Client: My target is the RNase III domain of ribonuclease 3 from Nitratidesulfovibrio vulgaris: VDELQKTIGHRFGDMELLLTAMTHSSWANEQAVPVEHNERLEFLGDAVLELCVSEELFRRFPSAREGDLTRMRSRLVSKPSLEGVARELRLDMSLRLGKGEESQGGRERGSLLSDALEAMLGAVFLDAG

My starting design is a 79-residue minibinder: SARAAFPRRARRALRKARANGGVVLDADVSELLQIFADYVLSPEVDPGEEFSEEEREVLAGILAPLILPIIQEASRRNQ

Folding the sequences together gives this model.
Amino acid sequence: VDELQKTIGHRFGDMELLLTAMTHSSWANEQAVPVEHNERLEFLGDAVLELCVSEELFRRFPSAREGDLTRMRSRLVSKPSLEGVARELRLDMSLRLGKGEESQGGRERGSLLSDALEAMLGAVFLDAG
Amino acid sequence: SARAAFPRRARRALRKARANGGVVLDADVSELLQIFADYVLSPEVDPGEEFSEEEREVLAGILAPLILPIIQEASRRNQ
């Protein structure tokens, strides 16, 4: 977790946000007490990502039509692209997975990695906010 | 064709962008996005067609420099 903050260049004021972002439901379900998992942060992070990428496309392509901007965003921001970024950041090393999910290869599963990336962006947004 | 050229153009531009010691210049991001735009907006490219594995790899490389500055900008606001 400390290494992840260095990799992304953001130092969390509320470390619970980062921990929650890295917490898959399988891990949370194994705890004796209720523990929040990353799904709500993923929901928020999806919006944050879309807004930020939209801003970059808007700024860099001032003559592009709205339809072109929408097409560029939808093709660039995709689950495979997010998975690739998540692997570059080594989010697999920071994920908290339940024992069953871990044994089934969840730490390397693309969908869990892309979801964690979005959740992390949601956490960053809230922590900075 | 635009599709056949995209991974090669993108890889060349990515190598250039990464040559600055890990600092991706704004101009390099613009070049990467222009290469991407030339491909995705080409009238010969089917918008519903799935990306090949080769294309997926370069797309992650194009997206990454957009995401990291978002995080770094949030960090500055958190001062």

What does the site look like?

Consultant: It is mostly helical. The binder's second helix lies against the target's Arg60, Phe61, Met72 and Leu76, the following loop runs past the target's Arg75, and the third helix reaches across the target's Val85 and Leu121 toward His10. All structures and binding changes here come from computation on predicted interfaces, not from measurement.

Client: The first round is p.Ser30Asp. In the binder's second helix, Ser30 hydrogen-bonds to the target's Arg60. What happens?

Consultant: The mutation is predicted to be harmless, and the start remains the working design. Asp30 forms a salt bridge with the same arginine, apparently an even trade for the hydrogen bond.

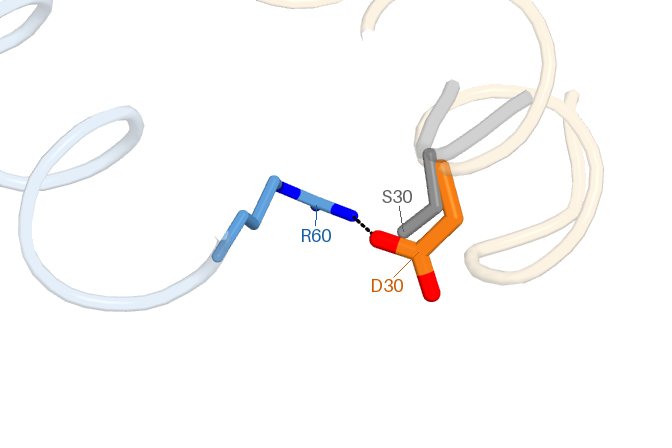
The binder's p.Ser30Asp beside target Arg60, with the old side chain gray, the new one orange and target residues blue. Here and below, any dashes link polar atoms that lie close in one sampled model; only those that persist from model to model count as bonds in the text.

Client: What about p.Ser75Gln? That third-helix serine only grazes the target's Gly9 and His10.

Consultant: It is expected to neither help nor hurt, so it is not kept. Gln75 hydrogen-bonds to the target's His10 and Arg11 backbone. At the rim of a site, such bonds may merely replace bonds to water.

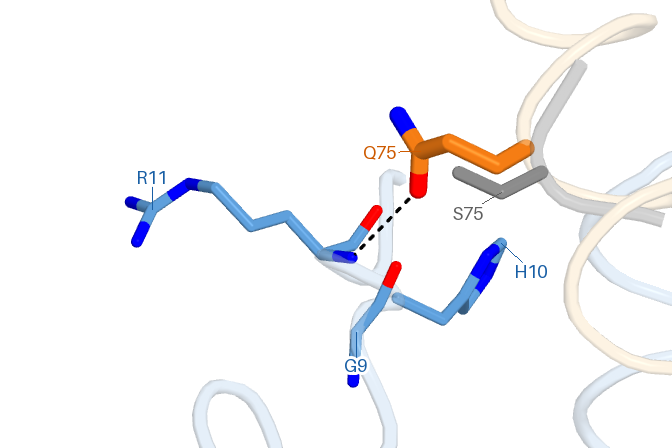
The p.Ser75Gln mutation with target Gly9, His10 and Arg11.

Client: Near the binder's end, Asn78 brushes the target's His10, Arg11, Gly13, Asp127 and Ala128. How does p.Asn78Gln fare?

Consultant: Predicted binding stays about level, and Asn78 remains. The longer glutamine rests against the target's His10 and hydrogen-bonds to both the side chain and backbone of its Asp127. Competition from water may again cancel the benefit.

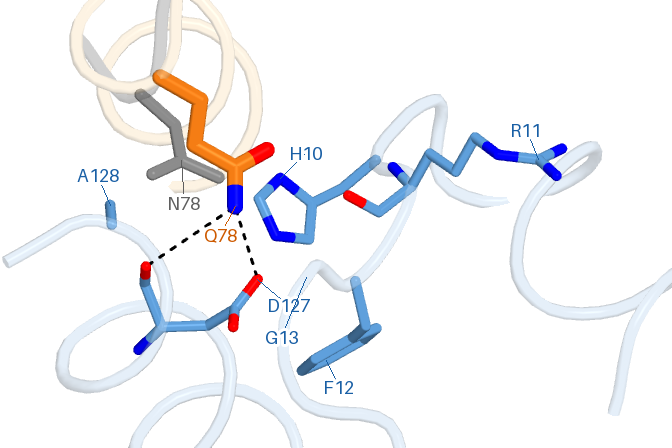
The p.Asn78Gln mutation among target residues including His10, Asp127 and Ala128.

Client: In the second helix, Phe36 sits against the target's Met72, Arg75 and Leu76. What does p.Phe36Ile do?

Consultant: It is expected to hurt, so Phe36 stays. Ile36 makes no lasting contact with the target. Although hydrophobic, isoleucine is shorter and branches near the backbone, so it probably cannot reach the surface the ring covers.

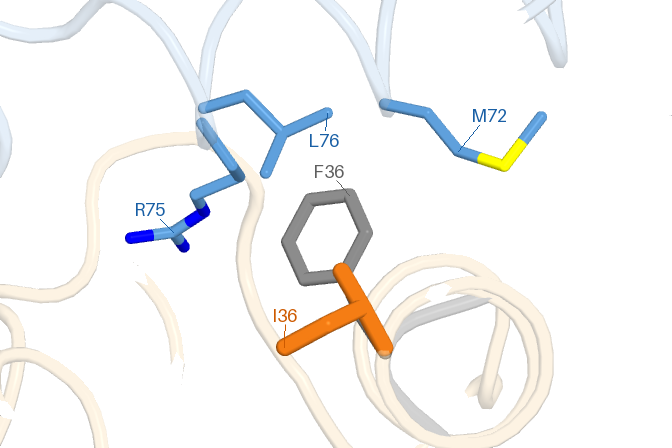
The p.Phe36Ile mutation with target Met72, Arg75 and Leu76.

Client: Next is p.Arg56Trp, in the third helix, where the arginine leans on the target's Pro80.

Consultant: That is predicted to be harmless, but it is not carried forward. Trp56 spreads over the target's Ser78, Pro80 and Ser81. Meanwhile, binder Val40 loses target Arg75 and binder Leu63 loses target Ser81, which may offset the broader coverage.

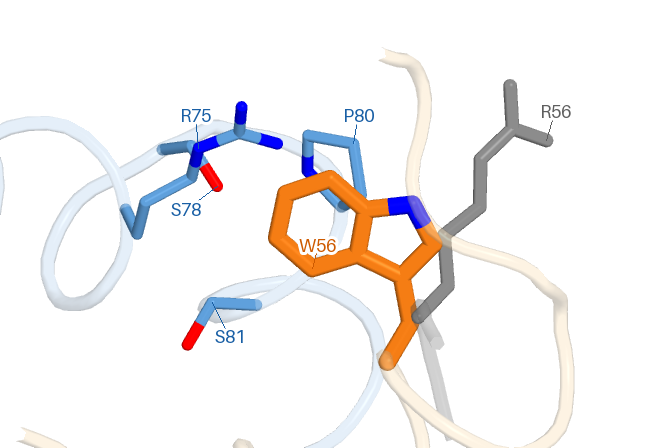
The p.Arg56Trp mutation with target Arg75, Ser78, Pro80 and Ser81.

Client: Back at the binder's Ser75, with its faint contact to target Gly9 and His10, what of p.Ser75Thr?

Consultant: No real change is expected, and serine stays. Thr75 hydrogen-bonds to the target's His10, as glutamine does, which suggests that this bond adds little.

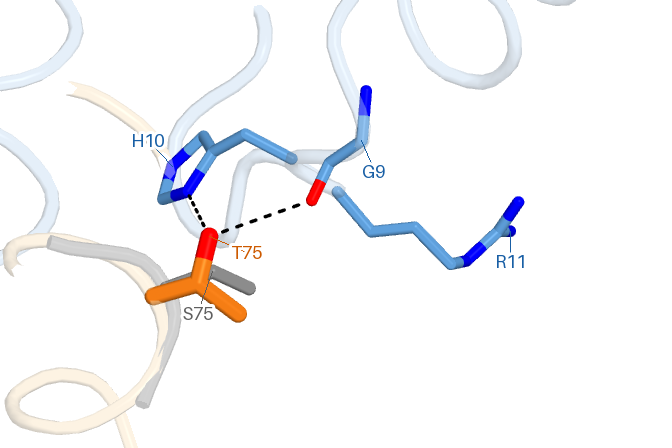
The p.Ser75Thr mutation with target Gly9, His10 and Arg11.

Client: And p.Ala74Lys, next door? The alanine lies at the fringe of the target's His10, Val124 and Ala128.

Consultant: The prediction is neutral, leaving the working design unchanged. Lys74 finds no stable partner, and its flexible chain can probably turn toward solvent at little cost.

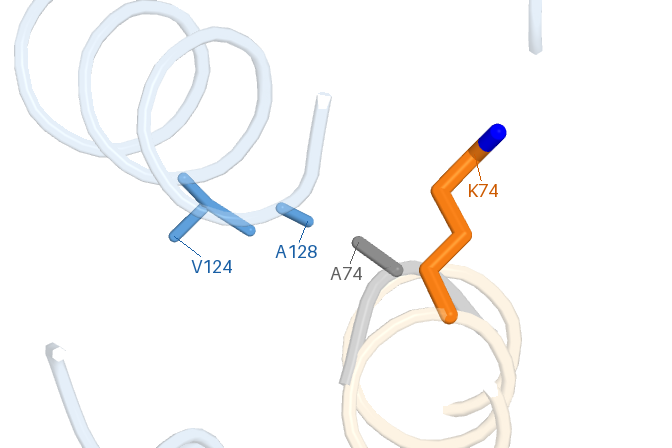
The p.Ala74Lys mutation with target Val124 and Ala128.

Client: How about p.Phe36Arg, replacing the ring that lies on the target's Met72, Arg75 and Leu76?

Consultant: It is predicted to be very harmful and is dropped. The binder cannot be placed reliably, so there are no new contacts to describe. Plausibly, a positive charge is poorly tolerated on a hydrophobic patch beside the target's own Arg75.

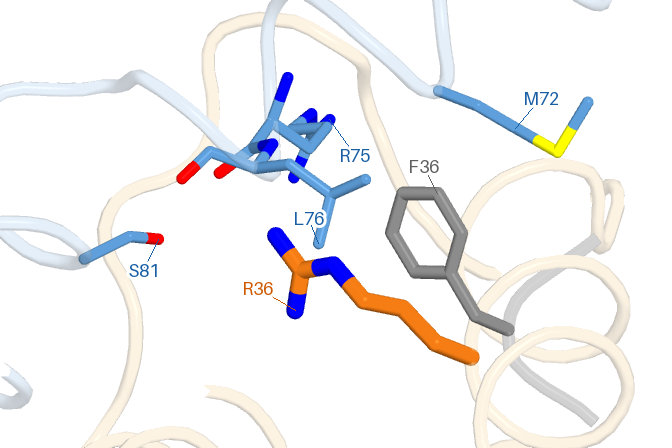
The p.Phe36Arg mutation with target Met72, Arg75, Leu76 and Ser81.

Client: In the same helix, Gln34 hardly reaches the target's Phe61. What comes of p.Gln34Trp?

Consultant: Modelled binding is much the same, so Gln34 stays. Trp34 does settle against Phe61, but the binder's Leu33 and Ala37 already cover that ring, perhaps leaving little to gain.

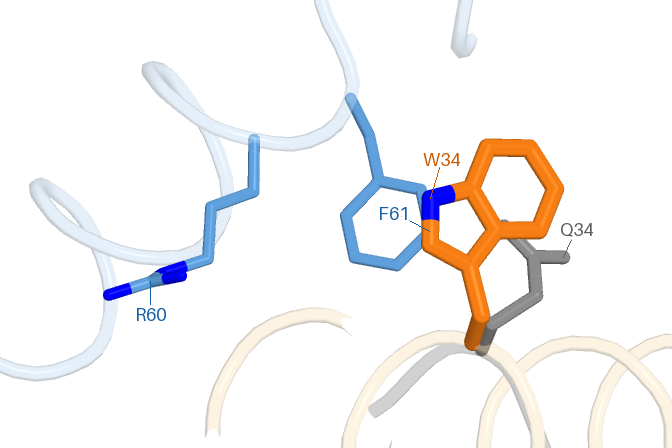
The p.Gln34Trp mutation with target Arg60 and Phe61.

Client: Then comes p.Leu66Ile. This third-helix leucine rests against the target's Glu56.

Consultant: The swap is predicted to be harmless and is not adopted. Ile66 touches the same glutamate, so either branching pattern seems to fit.

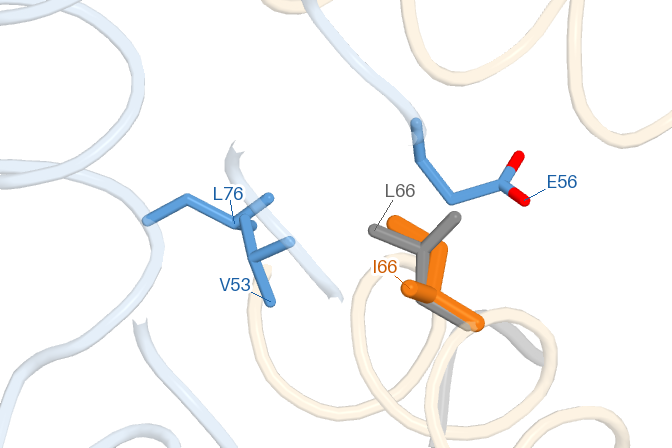
The p.Leu66Ile mutation with target Val53, Glu56 and Leu76.

Client: And p.Leu59Ile, earlier in that helix? Leu59 only skims the target's Arg75, Leu76 and Ser81.

Consultant: This one is expected to help, and it enters the working design. Ile59 packs against the target's Leu76, while binder Ala37 gains target Met72 and binder Val40 loses target Arg75. Branching nearer the backbone probably puts hydrophobic bulk where Leu76 can meet it.

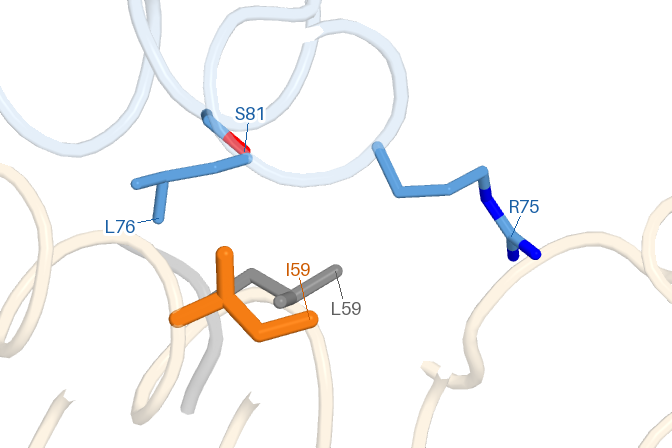
The p.Leu59Ile mutation with target Arg75, Leu76 and Ser81.

Client: On that background, what does p.Asp26Gln do? In the second helix, Asp26 forms salt bridges with the target's Arg59 and Arg60, plus a backbone hydrogen bond to Arg60.

Consultant: It is predicted to be harmful, so Asp26 stays. Gln26 hydrogen-bonds to Arg60, but the salt bridges disappear, along with some packing elsewhere. A neutral amide seems a poor substitute for a negative charge facing neighbouring arginines.

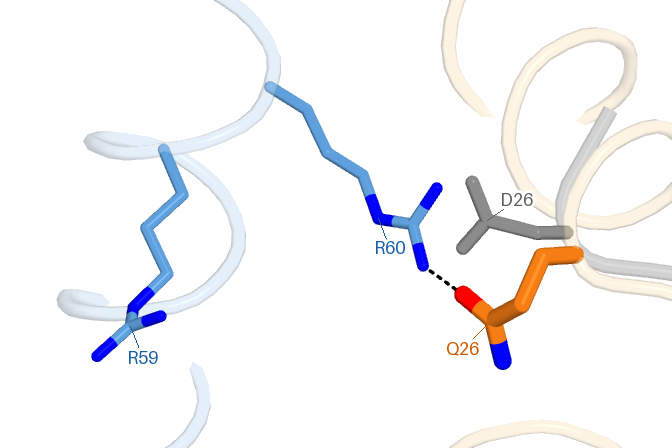
The p.Asp26Gln mutation with target Arg59 and Arg60.

Client: What about p.Phe36Trp, again where the binder meets the target's Met72, Arg75 and Leu76?

Consultant: Tryptophan is predicted to be harmless, though the working design keeps phenylalanine. Trp36 covers the same residues and adds a hydrogen bond to the backbone of target Met72. Taken with isoleucine and arginine, this suggests that the patch needs a large aromatic side chain.

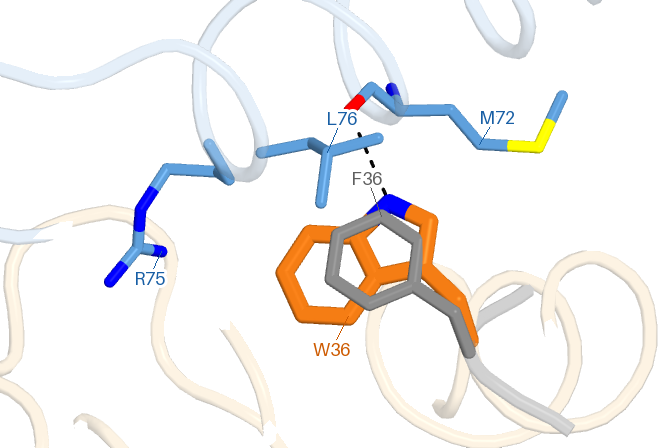
The p.Phe36Trp mutation with target Met72, Arg75 and Leu76.

Client: In the binder's loop, Phe51 lies against the target's Arg75. How does p.Phe51Asp compare?

Consultant: It is expected to make little difference and is set aside. Asp51 forms a salt bridge with Arg75, and binder Tyr39 gains a hydrogen bond to that arginine. Binder Pro47 loses its backbone hydrogen bond to it, however, so the changes may cancel.

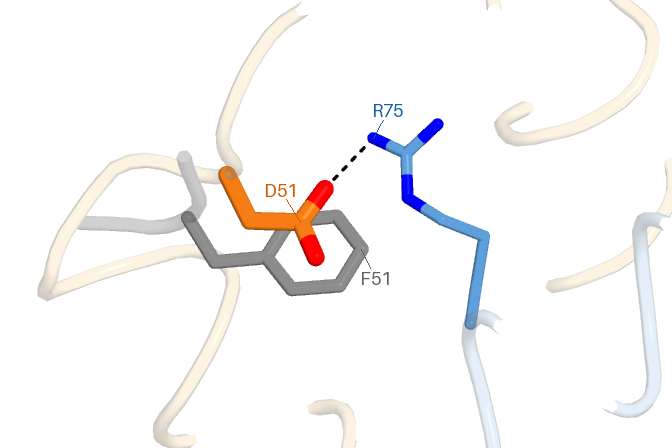
The p.Phe51Asp mutation with target Arg75.

Client: And p.Phe51Pro, replacing the same ring on target Arg75?

Consultant: Proline is predicted to be helpful, and it joins Ile59 in the working design. Pro51 still packs against Arg75, which also gains contacts with binder Tyr39 and Val40, while binder Val45 makes a backbone hydrogen bond to target Arg71. Those gains also appear in neutral rounds, so they hardly explain the result alone. Proline may stiffen the loop in a suitable shape while preserving the Pro47 bond that aspartate loses.

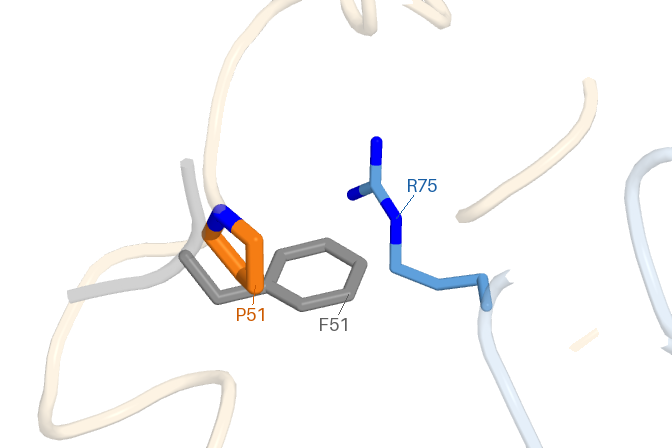
The p.Phe51Pro mutation with target Arg75.

Client: Next is p.Val29Trp, in the second helix, where valine touches the target's Arg60.

Consultant: Neither help nor harm is expected, so Val29 stays. Trp29 lies on the same arginine, and its extra bulk finds no new partner.

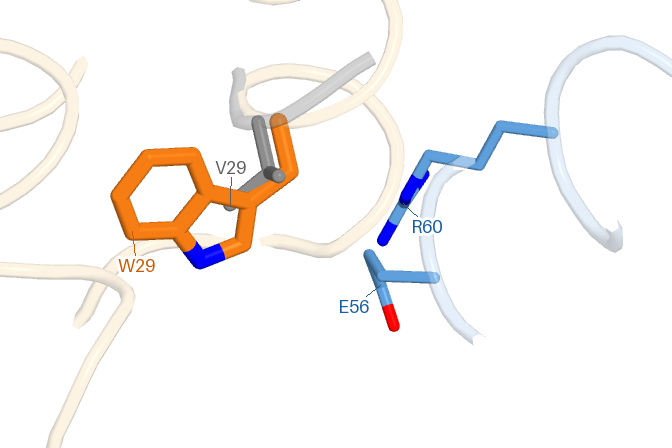
The p.Val29Trp mutation with target Glu56 and Arg60.

Client: In the third helix, Pro69 has no consistent contact with the target. What does p.Pro69Phe do?

Consultant: It is expected to help and is carried forward. Phe69 rests on the target's Glu56. Binder Leu33, Leu66 and Ile70 gain target Leu57, Val53 and Phe125 respectively, though binder Ile67 loses target Leu121. Proline interrupts a helix's backbone hydrogen bonding, so the benefit could come from removing it, from adding the ring, or from both.

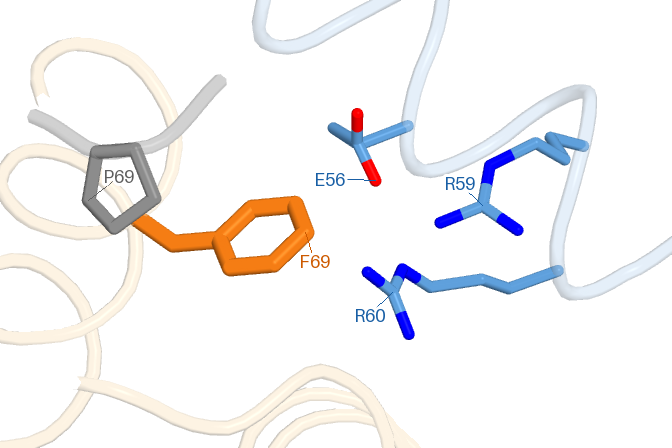
The p.Pro69Phe mutation with target Glu56, Arg59 and Arg60.

Client: What of p.Val45Asp? This loop valine makes only glancing contact with the target's Arg71 and Arg75.

Consultant: That is expected to hurt badly, so Val45 stays. Asp45 finds no steady partner on the target. Contacts shift around the loop, and farther away binder Arg18 loses its salt bridge to target Glu88, while binder Asp26 and Val29 lose contacts with target Arg60. Valine may support a loop shape that seats the whole binder, though its own contacts do not explain so large an effect.

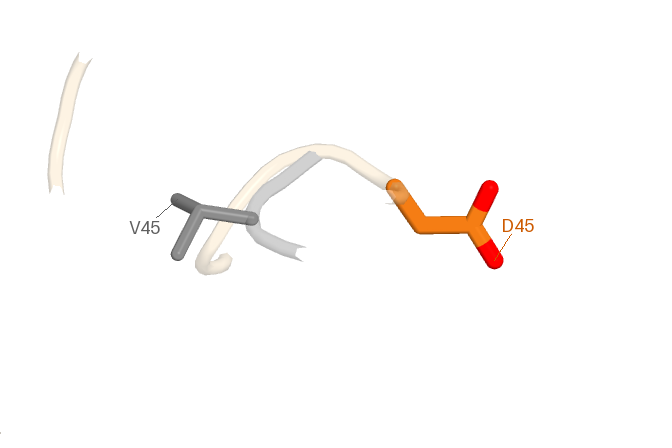
The p.Val45Asp mutation, with the old binder laid onto the new pose and no target residue close enough to draw.

Client: Which design comes out best overall?

Consultant: The one carrying p.Phe51Pro + p.Leu59Ile + p.Pro69Phe. It is predicted to bind far better than the start, and its interface is modelled with confidence. Its sequence is: SARAAFPRRARRALRKARANGGVVLDADVSELLQIFADYVLSPEVDPGEEPSEEEREVIAGILAPLILFIIQEASRRNQ

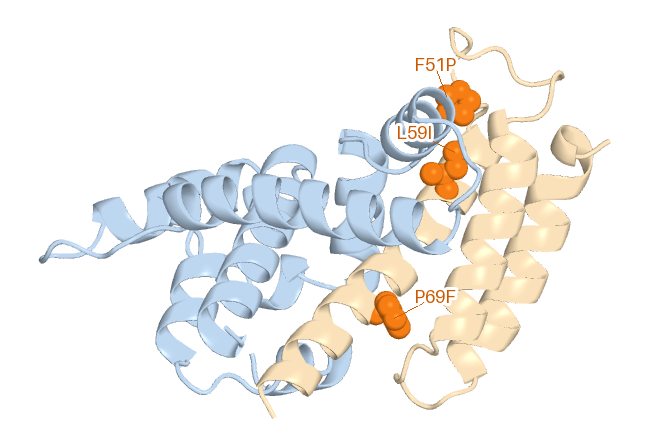
The whole final complex, with the target pale blue, the binder pale orange and side chains that differ from the start as orange spheres.

Client: So what does this target want from a binder?

Consultant: The predictions favor close hydrophobic packing on the target's Met72, Arg75 and Leu76, with an aromatic ring at binder position 36 and isoleucine at 59, flanked by Val40, Leu41 and Leu63. The binder's Leu33 and Ala37 cover target Phe61. Along the third helix, binder Leu66, Ile67, Ile70 and Ile71 extend the nonpolar face, and phenylalanine is preferred to proline at 69.

They also favor a negative charge at binder position 26, facing target Arg59 and Arg60, and the best design retains the salt bridge from binder Arg18 to target Glu88. In the binder's loop, whose backbone hydrogen-bonds to target Arg75, they favor proline at 51 and valine at 45.

The binder choices they argue against are isoleucine or arginine at 36, a neutral amide at 26 and aspartate at 45. Extra hydrogen bonds from positions 75 and 78, or tryptophans at 29, 34 and 56, are tolerated but bring no predicted gain in binding.